# Side-chain edits in a nanobody designed against a NIPSNAP family protein

Target, a NIPSNAP family protein from Microbacterium: MITVHLRYEIDPEQLDAFTEYGREWIRLVTKLGGTHHGYFLPSEGDSDEAFALFTFPSLAEYEAYRSASMVDPECLAAFELARRTRCIRRYERRFLTPLFS

Starting nanobody (VHH, 121 residues): QVQLVESGGGLVQAGGSLRLSCAASGRTSSIDGMGWFRQAPGKEREFVAVVYWKGGITDYAHSVKGRFTISRDNAKNTVYLQMNSLKPEDTAVYYCAVGDDPTFAEEDTYWGQGTQVTVSS

Structure prediction before any mutation:
Amino acid sequence: MITVHLRYEIDPEQLDAFTEYGREWIRLVTKLGGTHHGYFLPSEGDSDEAFALFTFPSLAEYEAYRSASMVDPECLAAFELARRTRCIRRYERRFLTPLFS
Amino acid sequence: QVQLVESGGGLVQAGGSLRLSCAASGRTSSIDGMGWFRQAPGKEREFVAVVYWKGGITDYAHSVKGRFTISRDNAKNTVYLQMNSLKPEDTAVYYCAVGDDPTFAEEDTYWGQGTQVTVSS
């Protein structure tokens, strides 16, 4: 199993757009075979930092998910939302071994 | 690191056409999308067109849809922007963009140096 950790630097003026982006990806990762553990939005402290975590059975299945996302109309709409609103300034992606128990 | 080489800009009369090209080299194995943005004086850089590397799906800004066509040559890691029916409003510096994520987050995108397109009336 492999868990993908995303750290986002966001535009705080676009938090509503980023929240919608996150809601879509919770659903879309699940649609494309992953387990989404949620988006974690700014609450206290830094206002421009957010996180997301999701898990696939393997790196190969993660790569299949990435390829499918680039032809799926709902995924393309989510990418367009982020491009149009500029809610994401940058992000970092890490691949982790999950320890669930 | 990705290097981008743009070409094809210039001066053209309204109604005319230009073809821009952008070749990517260096670490190209993680490219998820290539595209074009433009910036007119005093305005923010705006999205023009993208081709997603896996599957080849294209998308366009509403203002250029039907007039501009993005295409790619996978063998050369090159994208082209065919710009037809050009209007004075299309005058801008056009930037090639490469992202390892289709969102083109500003700080994660490799930008070309830009090529000037000027459309005279």

The site spans a helical surface of the target, including R66, M70, L76, F79 and R83, and a neighbouring strand around Y91. In the starting binder, CDR3 reaches both, with P102, T103 and F104 against the helices and A105, E107 and D108 along the strand. Binder D32 in CDR1 and Y52, K54, I57 and D59 in CDR2 also meet the helices, while framework residues touch target R83 and R86. Numbering is sequential along each chain and follows no antibody scheme.

All structures, and all effects of edits on binding, are computed rather than measured. Each step edits the best design so far, called the parent.

## CDR3 along the target's helices and strand

Step 1 changes T to L at position 103 in CDR3. Benchmarked against the parent, the variant ranks far lower for predicted binding. Binder T103 nestles against target Y21, F79 and A82, whereas the leucine variant cannot be placed on the target with confidence. These largely nonpolar neighbours should suit leucine chemically, so its size or shape is the likelier problem. T103 is retained.

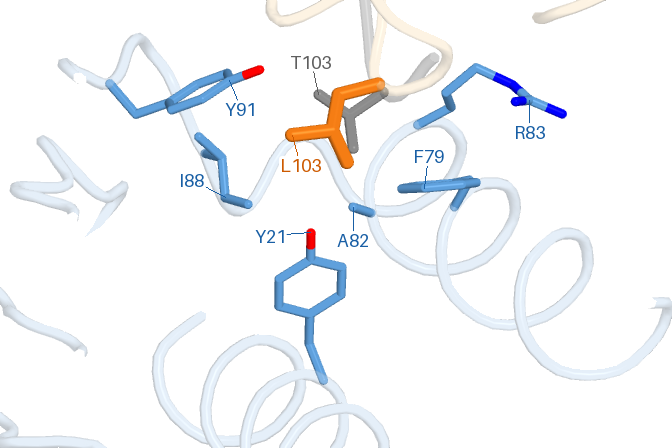
T to L at position 103 beside target Y21, F79 and A82, with the old side chain in gray, the new one in orange and target residues in blue. The close-ups each come from a single predicted structure, whose polar contacts are dashed; the text counts only contacts that most of the models share.

Step 2 changes F to A at position 104. If this edit is engineered into the binder, the target is expected to find it a far looser partner. The ring of binder F104 lies against target R83, and with alanine no reliable binding arrangement emerges. An aromatic face can stack with arginine in a way that a methyl group cannot, which may account for the loss. The parent stands.

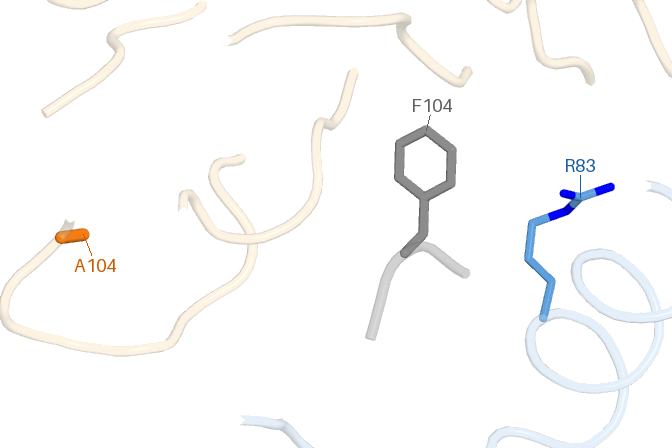
F to A at position 104 beside target R83, with the variant laid onto the earlier design's pose.

In step 3, the variant with E to D at position 106 is predicted to bind the target better. Binder E106 only grazes target I88 and R89, but D106 rests against target Y91 and forms a salt bridge with R93. Binder D100 also pairs with target R93, and binder A105 gains packing and a backbone hydrogen bond with target Y91. Meanwhile, binder E107 leaves target R89 and the like-charged E9. The shorter acid appears to let the loop settle farther along the strand, and the edit is carried forward.

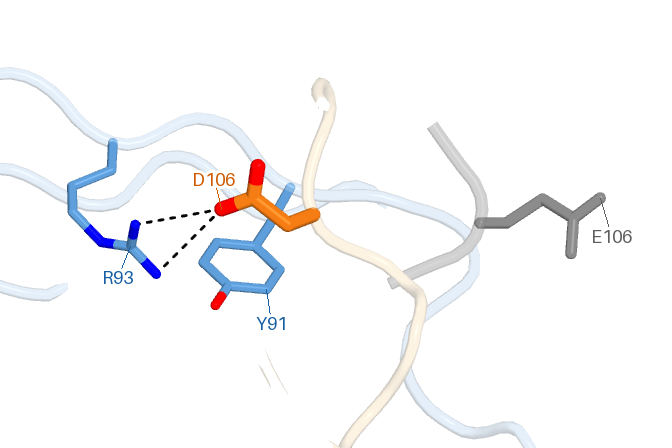
E to D at position 106 beside target Y91 and R93, with the old binder laid onto the new pose.

Step 4 changes E to D at position 107. Against the new parent, the variant ranks lower for predicted binding. Either residue makes a backbone hydrogen bond with target Y91 and lies against target E92, so shortening the side chain does not separate the like charges. Binder K54 gains contact with target M70, but nothing in the contacts explains the decline. E107 stays.

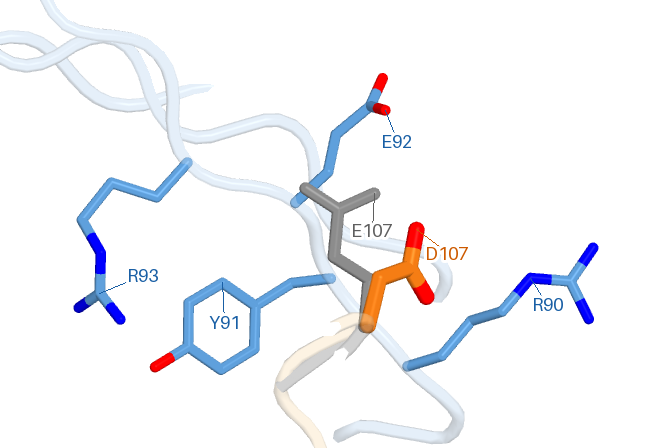
E to D at position 107 beside target R90, Y91, E92 and R93.

Step 5 changes F to W at position 104. With this edit in place, the target is predicted to find the binder a much looser partner. Binder F104 only brushes target R83 in this parent, yet the tryptophan variant yields no trustworthy model of the complex. Aromatic character alone seems insufficient, perhaps because the larger indole does not fit this loop conformation. The edit is dropped.

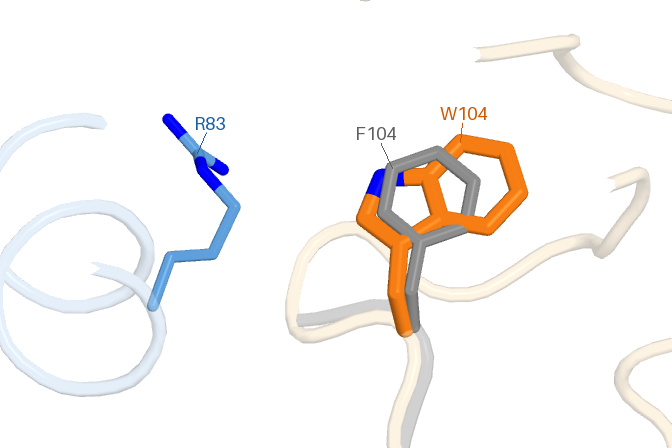
F to W at position 104 beside target R83.

In step 6, the variant with T to I at position 103 is predicted to bind far worse. Binder T103 sits against target F79 and A82, while the placement of the isoleucine variant is uncertain. Isoleucine keeps the beta branching of threonine but, like leucine, adds bulk and lacks a hydroxyl. Either difference could be responsible. The parent is unchanged.

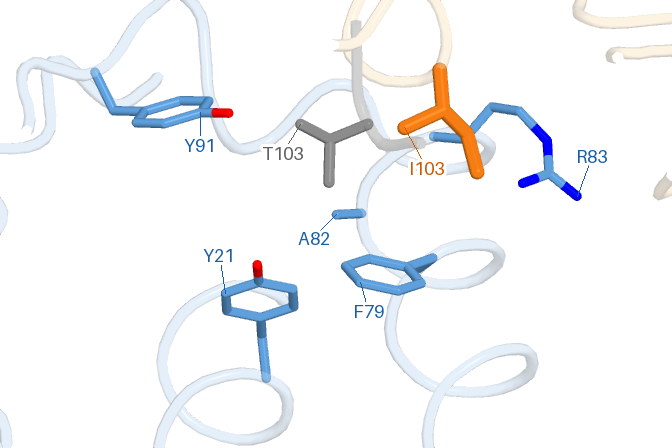
T to I at position 103 beside target Y21, F79 and A82.

## CDR1 and the middle of CDR3

Step 7 changes G to A at position 33 in CDR1. Compared with the parent, the variant ranks higher for predicted binding. Neither residue makes a steady contact with the target, but binder D32 gains a salt bridge with target R66, and binder Y52 gains packing against target M70 and F79. The effect is probably indirect: alanine restricts the backbone more than glycine and may help position nearby side chains. A33 joins D106 in the parent.

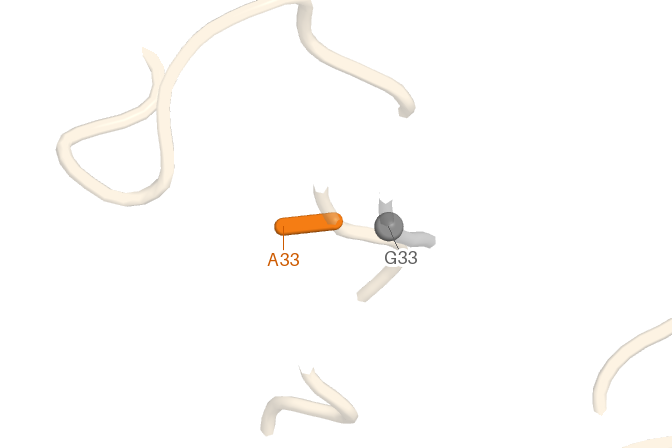
G to A at position 33, with no target residue close enough to be drawn.

Step 8 changes T to A at position 103. If the binder carries this edit, the target is expected to find it a looser partner. Binder T103 fits against target Y21, F79 and A82, whereas A103 only skims F79, A82 and R83. Binder D101 also loses its salt bridge with target R66, and binder F104 its packing against target R83. Alanine seems to underfill a space that leucine and isoleucine may overfill, although all three also remove the hydroxyl. T103 is kept.

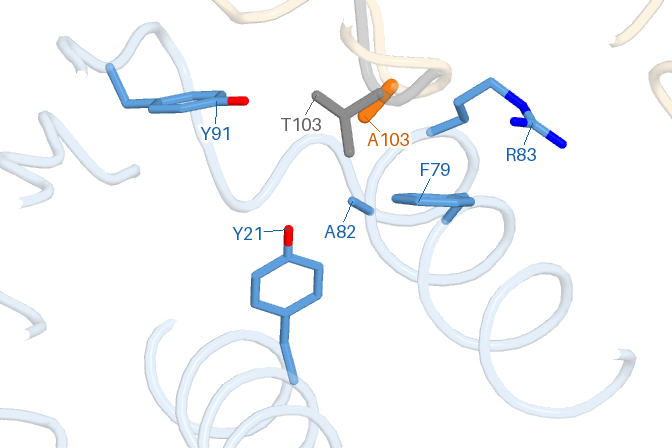
T to A at position 103 beside target Y21, F79, A82 and R83.

In step 9, the variant with F to N at position 104 is computed to bind far worse. The parent's ring leans on target R83, and the asparagine variant has no dependable placement. A small polar amide presumably cannot replace the broad nonpolar face of phenylalanine. The edit is discarded.

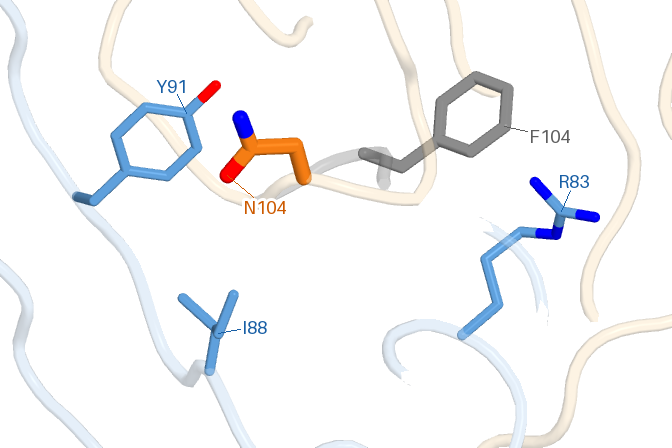
F to N at position 104 beside target R83, I88 and Y91, with the variant laid onto the earlier design's pose.

## Charged side chains of CDR2 and CDR3

Step 10 changes K to S at position 54 in CDR2. Benchmarked against the parent, the variant ranks about equally for predicted binding. Binder K54 hydrogen-bonds to target S67, while the shorter S54 makes only glancing contact with target M70 and V71. The lysine's bond appears to add little, as is common for a flexible side chain that water can also satisfy. The parent keeps K54.

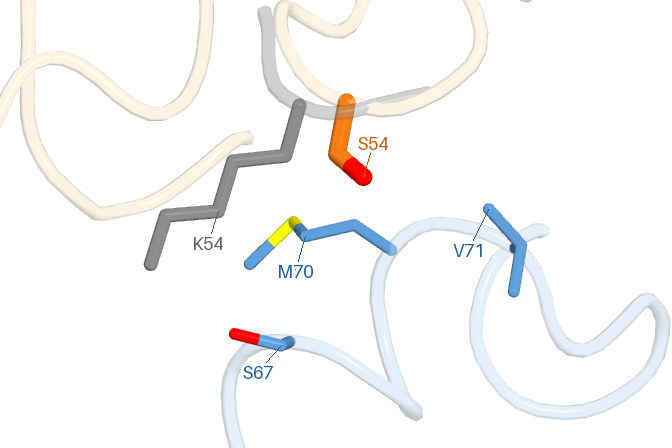
K to S at position 54 beside target S67, M70 and V71.

Step 11 changes D to E at position 100 in CDR3. With this edit, the target is predicted to find the binder an essentially unchanged partner. Both residues make a backbone hydrogen bond to target R66 and a salt bridge with target R93. The charge is preserved, and the flexible arginine can probably accommodate the extra methylene. D100 remains.

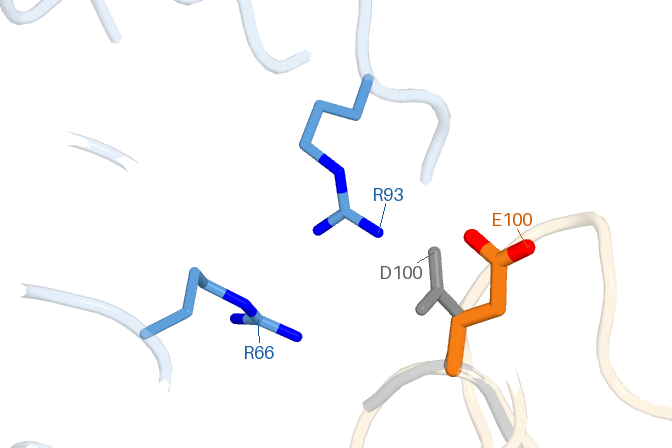
D to E at position 100 beside target R66 and R93.

In step 12, the variant with D to K at position 59 in CDR2 is predicted to bind far worse. Binder D59 forms a salt bridge with target R83, and the lysine variant cannot be positioned reliably. Reversing the charge would replace attraction with repulsion at an arginine that binder F47, Y52, P102 and F104 also engage, which may explain the size of the loss. D59 is retained.

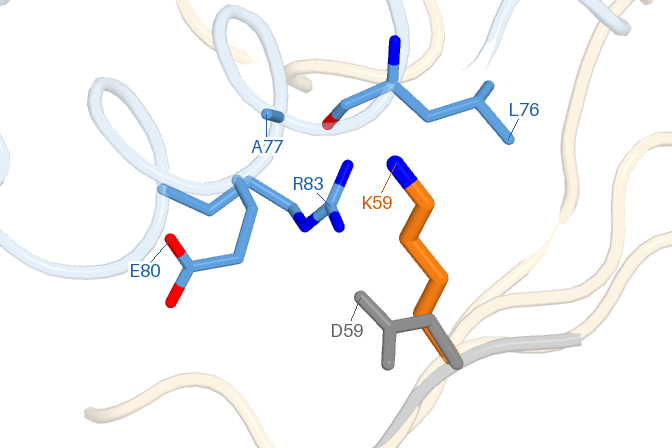
D to K at position 59 beside target L76, A77, E80 and R83, with the variant laid onto the earlier design's pose.

## Aromatic residues around target R83

Step 13 changes Y to M at position 52 in CDR2. Set against the parent, the variant ranks about the same for predicted binding. Binder Y52 covers target M70, L76 and F79 and hydrogen-bonds to R83; methionine keeps only the M70 and L76 contacts. Binder D32 loses its hold on target R66 and M70, binder D101 shifts its packing from target Y91 to F79, and binder R45 gains a backbone hydrogen bond to target R86. The gains may offset the losses, with flexible methionine still suiting the nonpolar patch. Y52 stays.

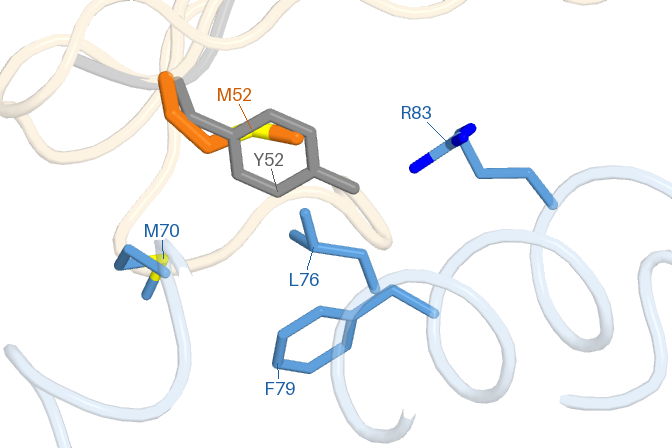
Y to M at position 52 beside target M70, L76, F79 and R83.

Step 14 changes Y to F at position 52. If this edit is introduced, the target is expected to find the binder a looser partner. The ring still meets target M70, L76 and F79, but the hydrogen bond to R83 disappears, as does the salt bridge from binder D32 to target R66. Methionine loses these too without a clear penalty, so the hydroxyl cannot be the whole explanation. Phenylalanine may simply allow no compensating adjustment. The parent stands.

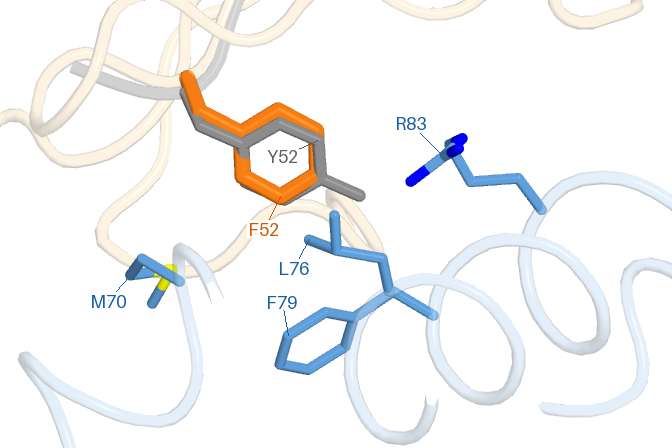
Y to F at position 52 beside target M70, L76, F79 and R83.

In step 15, the variant with F to Y at position 104 in CDR3 is modelled to bind far worse. Binder Y104 rests against target R83 as F104 does, so the contacts do not explain why an added hydroxyl costs so much. F104 is kept.

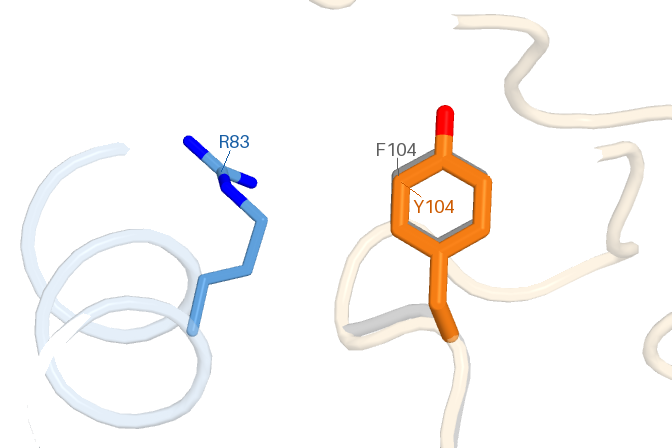
F to Y at position 104 beside target R83.

## The surface around target R66 and M70

Step 16 changes D to F at position 32 in CDR1. Relative to the parent, the variant ranks lower for predicted binding. Binder D32 forms a salt bridge with target R66 and touches M70, while F32 spreads across R66, M70 and F79. Binder D100 takes up a salt bridge with target R66 and binder K54 reaches target M70, but binder P102 and F104 lose their packing against target M70 and R83, respectively. The new ring may win its contacts at the expense of CDR3's fit. The edit is dropped.

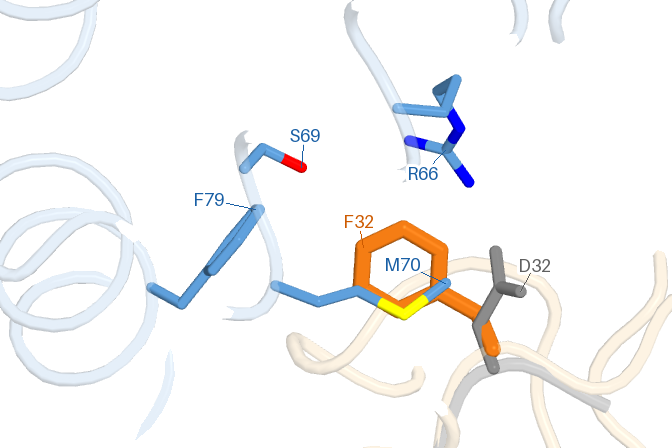
D to F at position 32 beside target R66, S69, M70 and F79.

Step 17 changes G to S at position 55 in CDR2. With this edit engineered in, the target is predicted to find the binder a tighter partner. Binder G55 just grazes target V71, and S55 is in similarly light contact with target M70 and V71. The contacts do not account for the gain, although serine might steady the loop by limiting backbone freedom. S55 is carried forward.

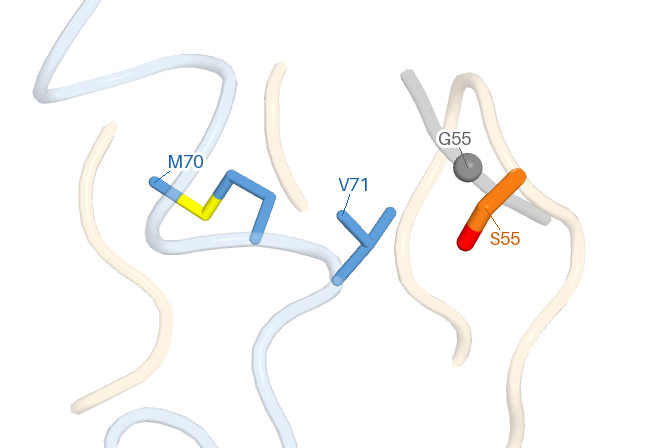
G to S at position 55 beside target M70 and V71.

In step 18, the variant with D to W at position 101 in CDR3 is predicted to bind worse. Binder D101 lies against target Y91 and hydrogen-bonds to it. W101 loses that bond while touching target W25, R66, M70, F79 and Y91. The wider contact apparently does not repay the loss of a well-placed polar group or the cost of accommodating an indole. D101 remains.

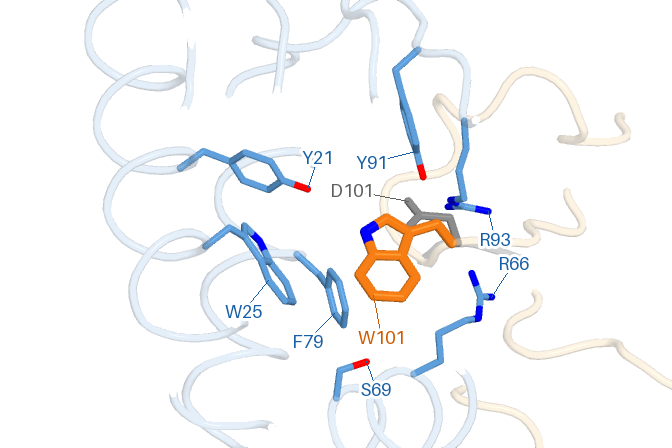
D to W at position 101 beside target W25, R66, F79 and Y91.

## The resulting design and what the target favors

The best design combines G to A at position 33, G to S at position 55 and E to D at position 106. It ranks far above the start for predicted binding, and its interface is modelled with confidence.

Final nanobody: QVQLVESGGGLVQAGGSLRLSCAASGRTSSIDAMGWFRQAPGKEREFVAVVYWKSGITDYAHSVKGRFTISRDNAKNTVYLQMNSLKPEDTAVYYCAVGDDPTFADEDTYWGQGTQVTVSS

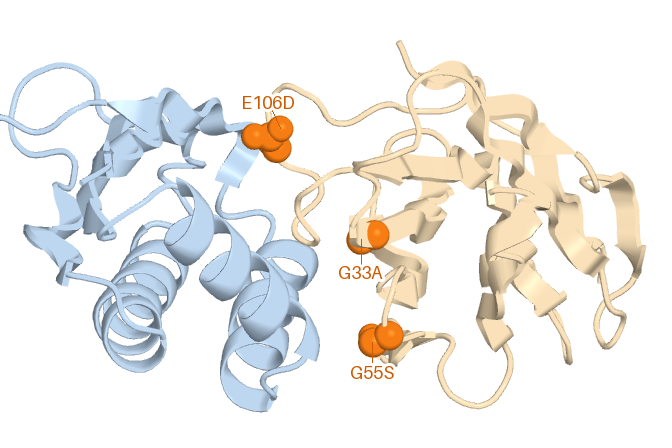
The whole final complex, with the target in pale blue, the binder in pale orange and the side chains that differ from the start as orange spheres.

On the helices, the predictions favor a binder that surrounds target R83 with an acid at position 59, phenylalanine at 104 and the backbone of P102, supported by binder F47 and Y52. Position 103 is best served by threonine, which fits against target F79 and A82. Position 52 covers the nonpolar patch at target M70 and L76, where methionine does about as well as tyrosine and phenylalanine does worse.

Along the strand, they favor aspartate at binder position 106 to pair with target R93, aspartate at 101 to hydrogen-bond to target Y91, and backbone pairing of binder A105 and E107 with that same tyrosine. Glutamate is preferred to aspartate at 107, while position 100 accepts either acid. Elsewhere in the binder, position 54 tolerates serine, and alanine at 33 and serine at 55 are favored over glycine despite little or no direct contact.

The predictions argue most strongly against a positive charge at binder position 59, larger aliphatic residues at 103 and any of the tested replacements for F104. They also disfavor bulky aromatics in place of the aspartates at 32 and 101, even though those rings touch more of the target.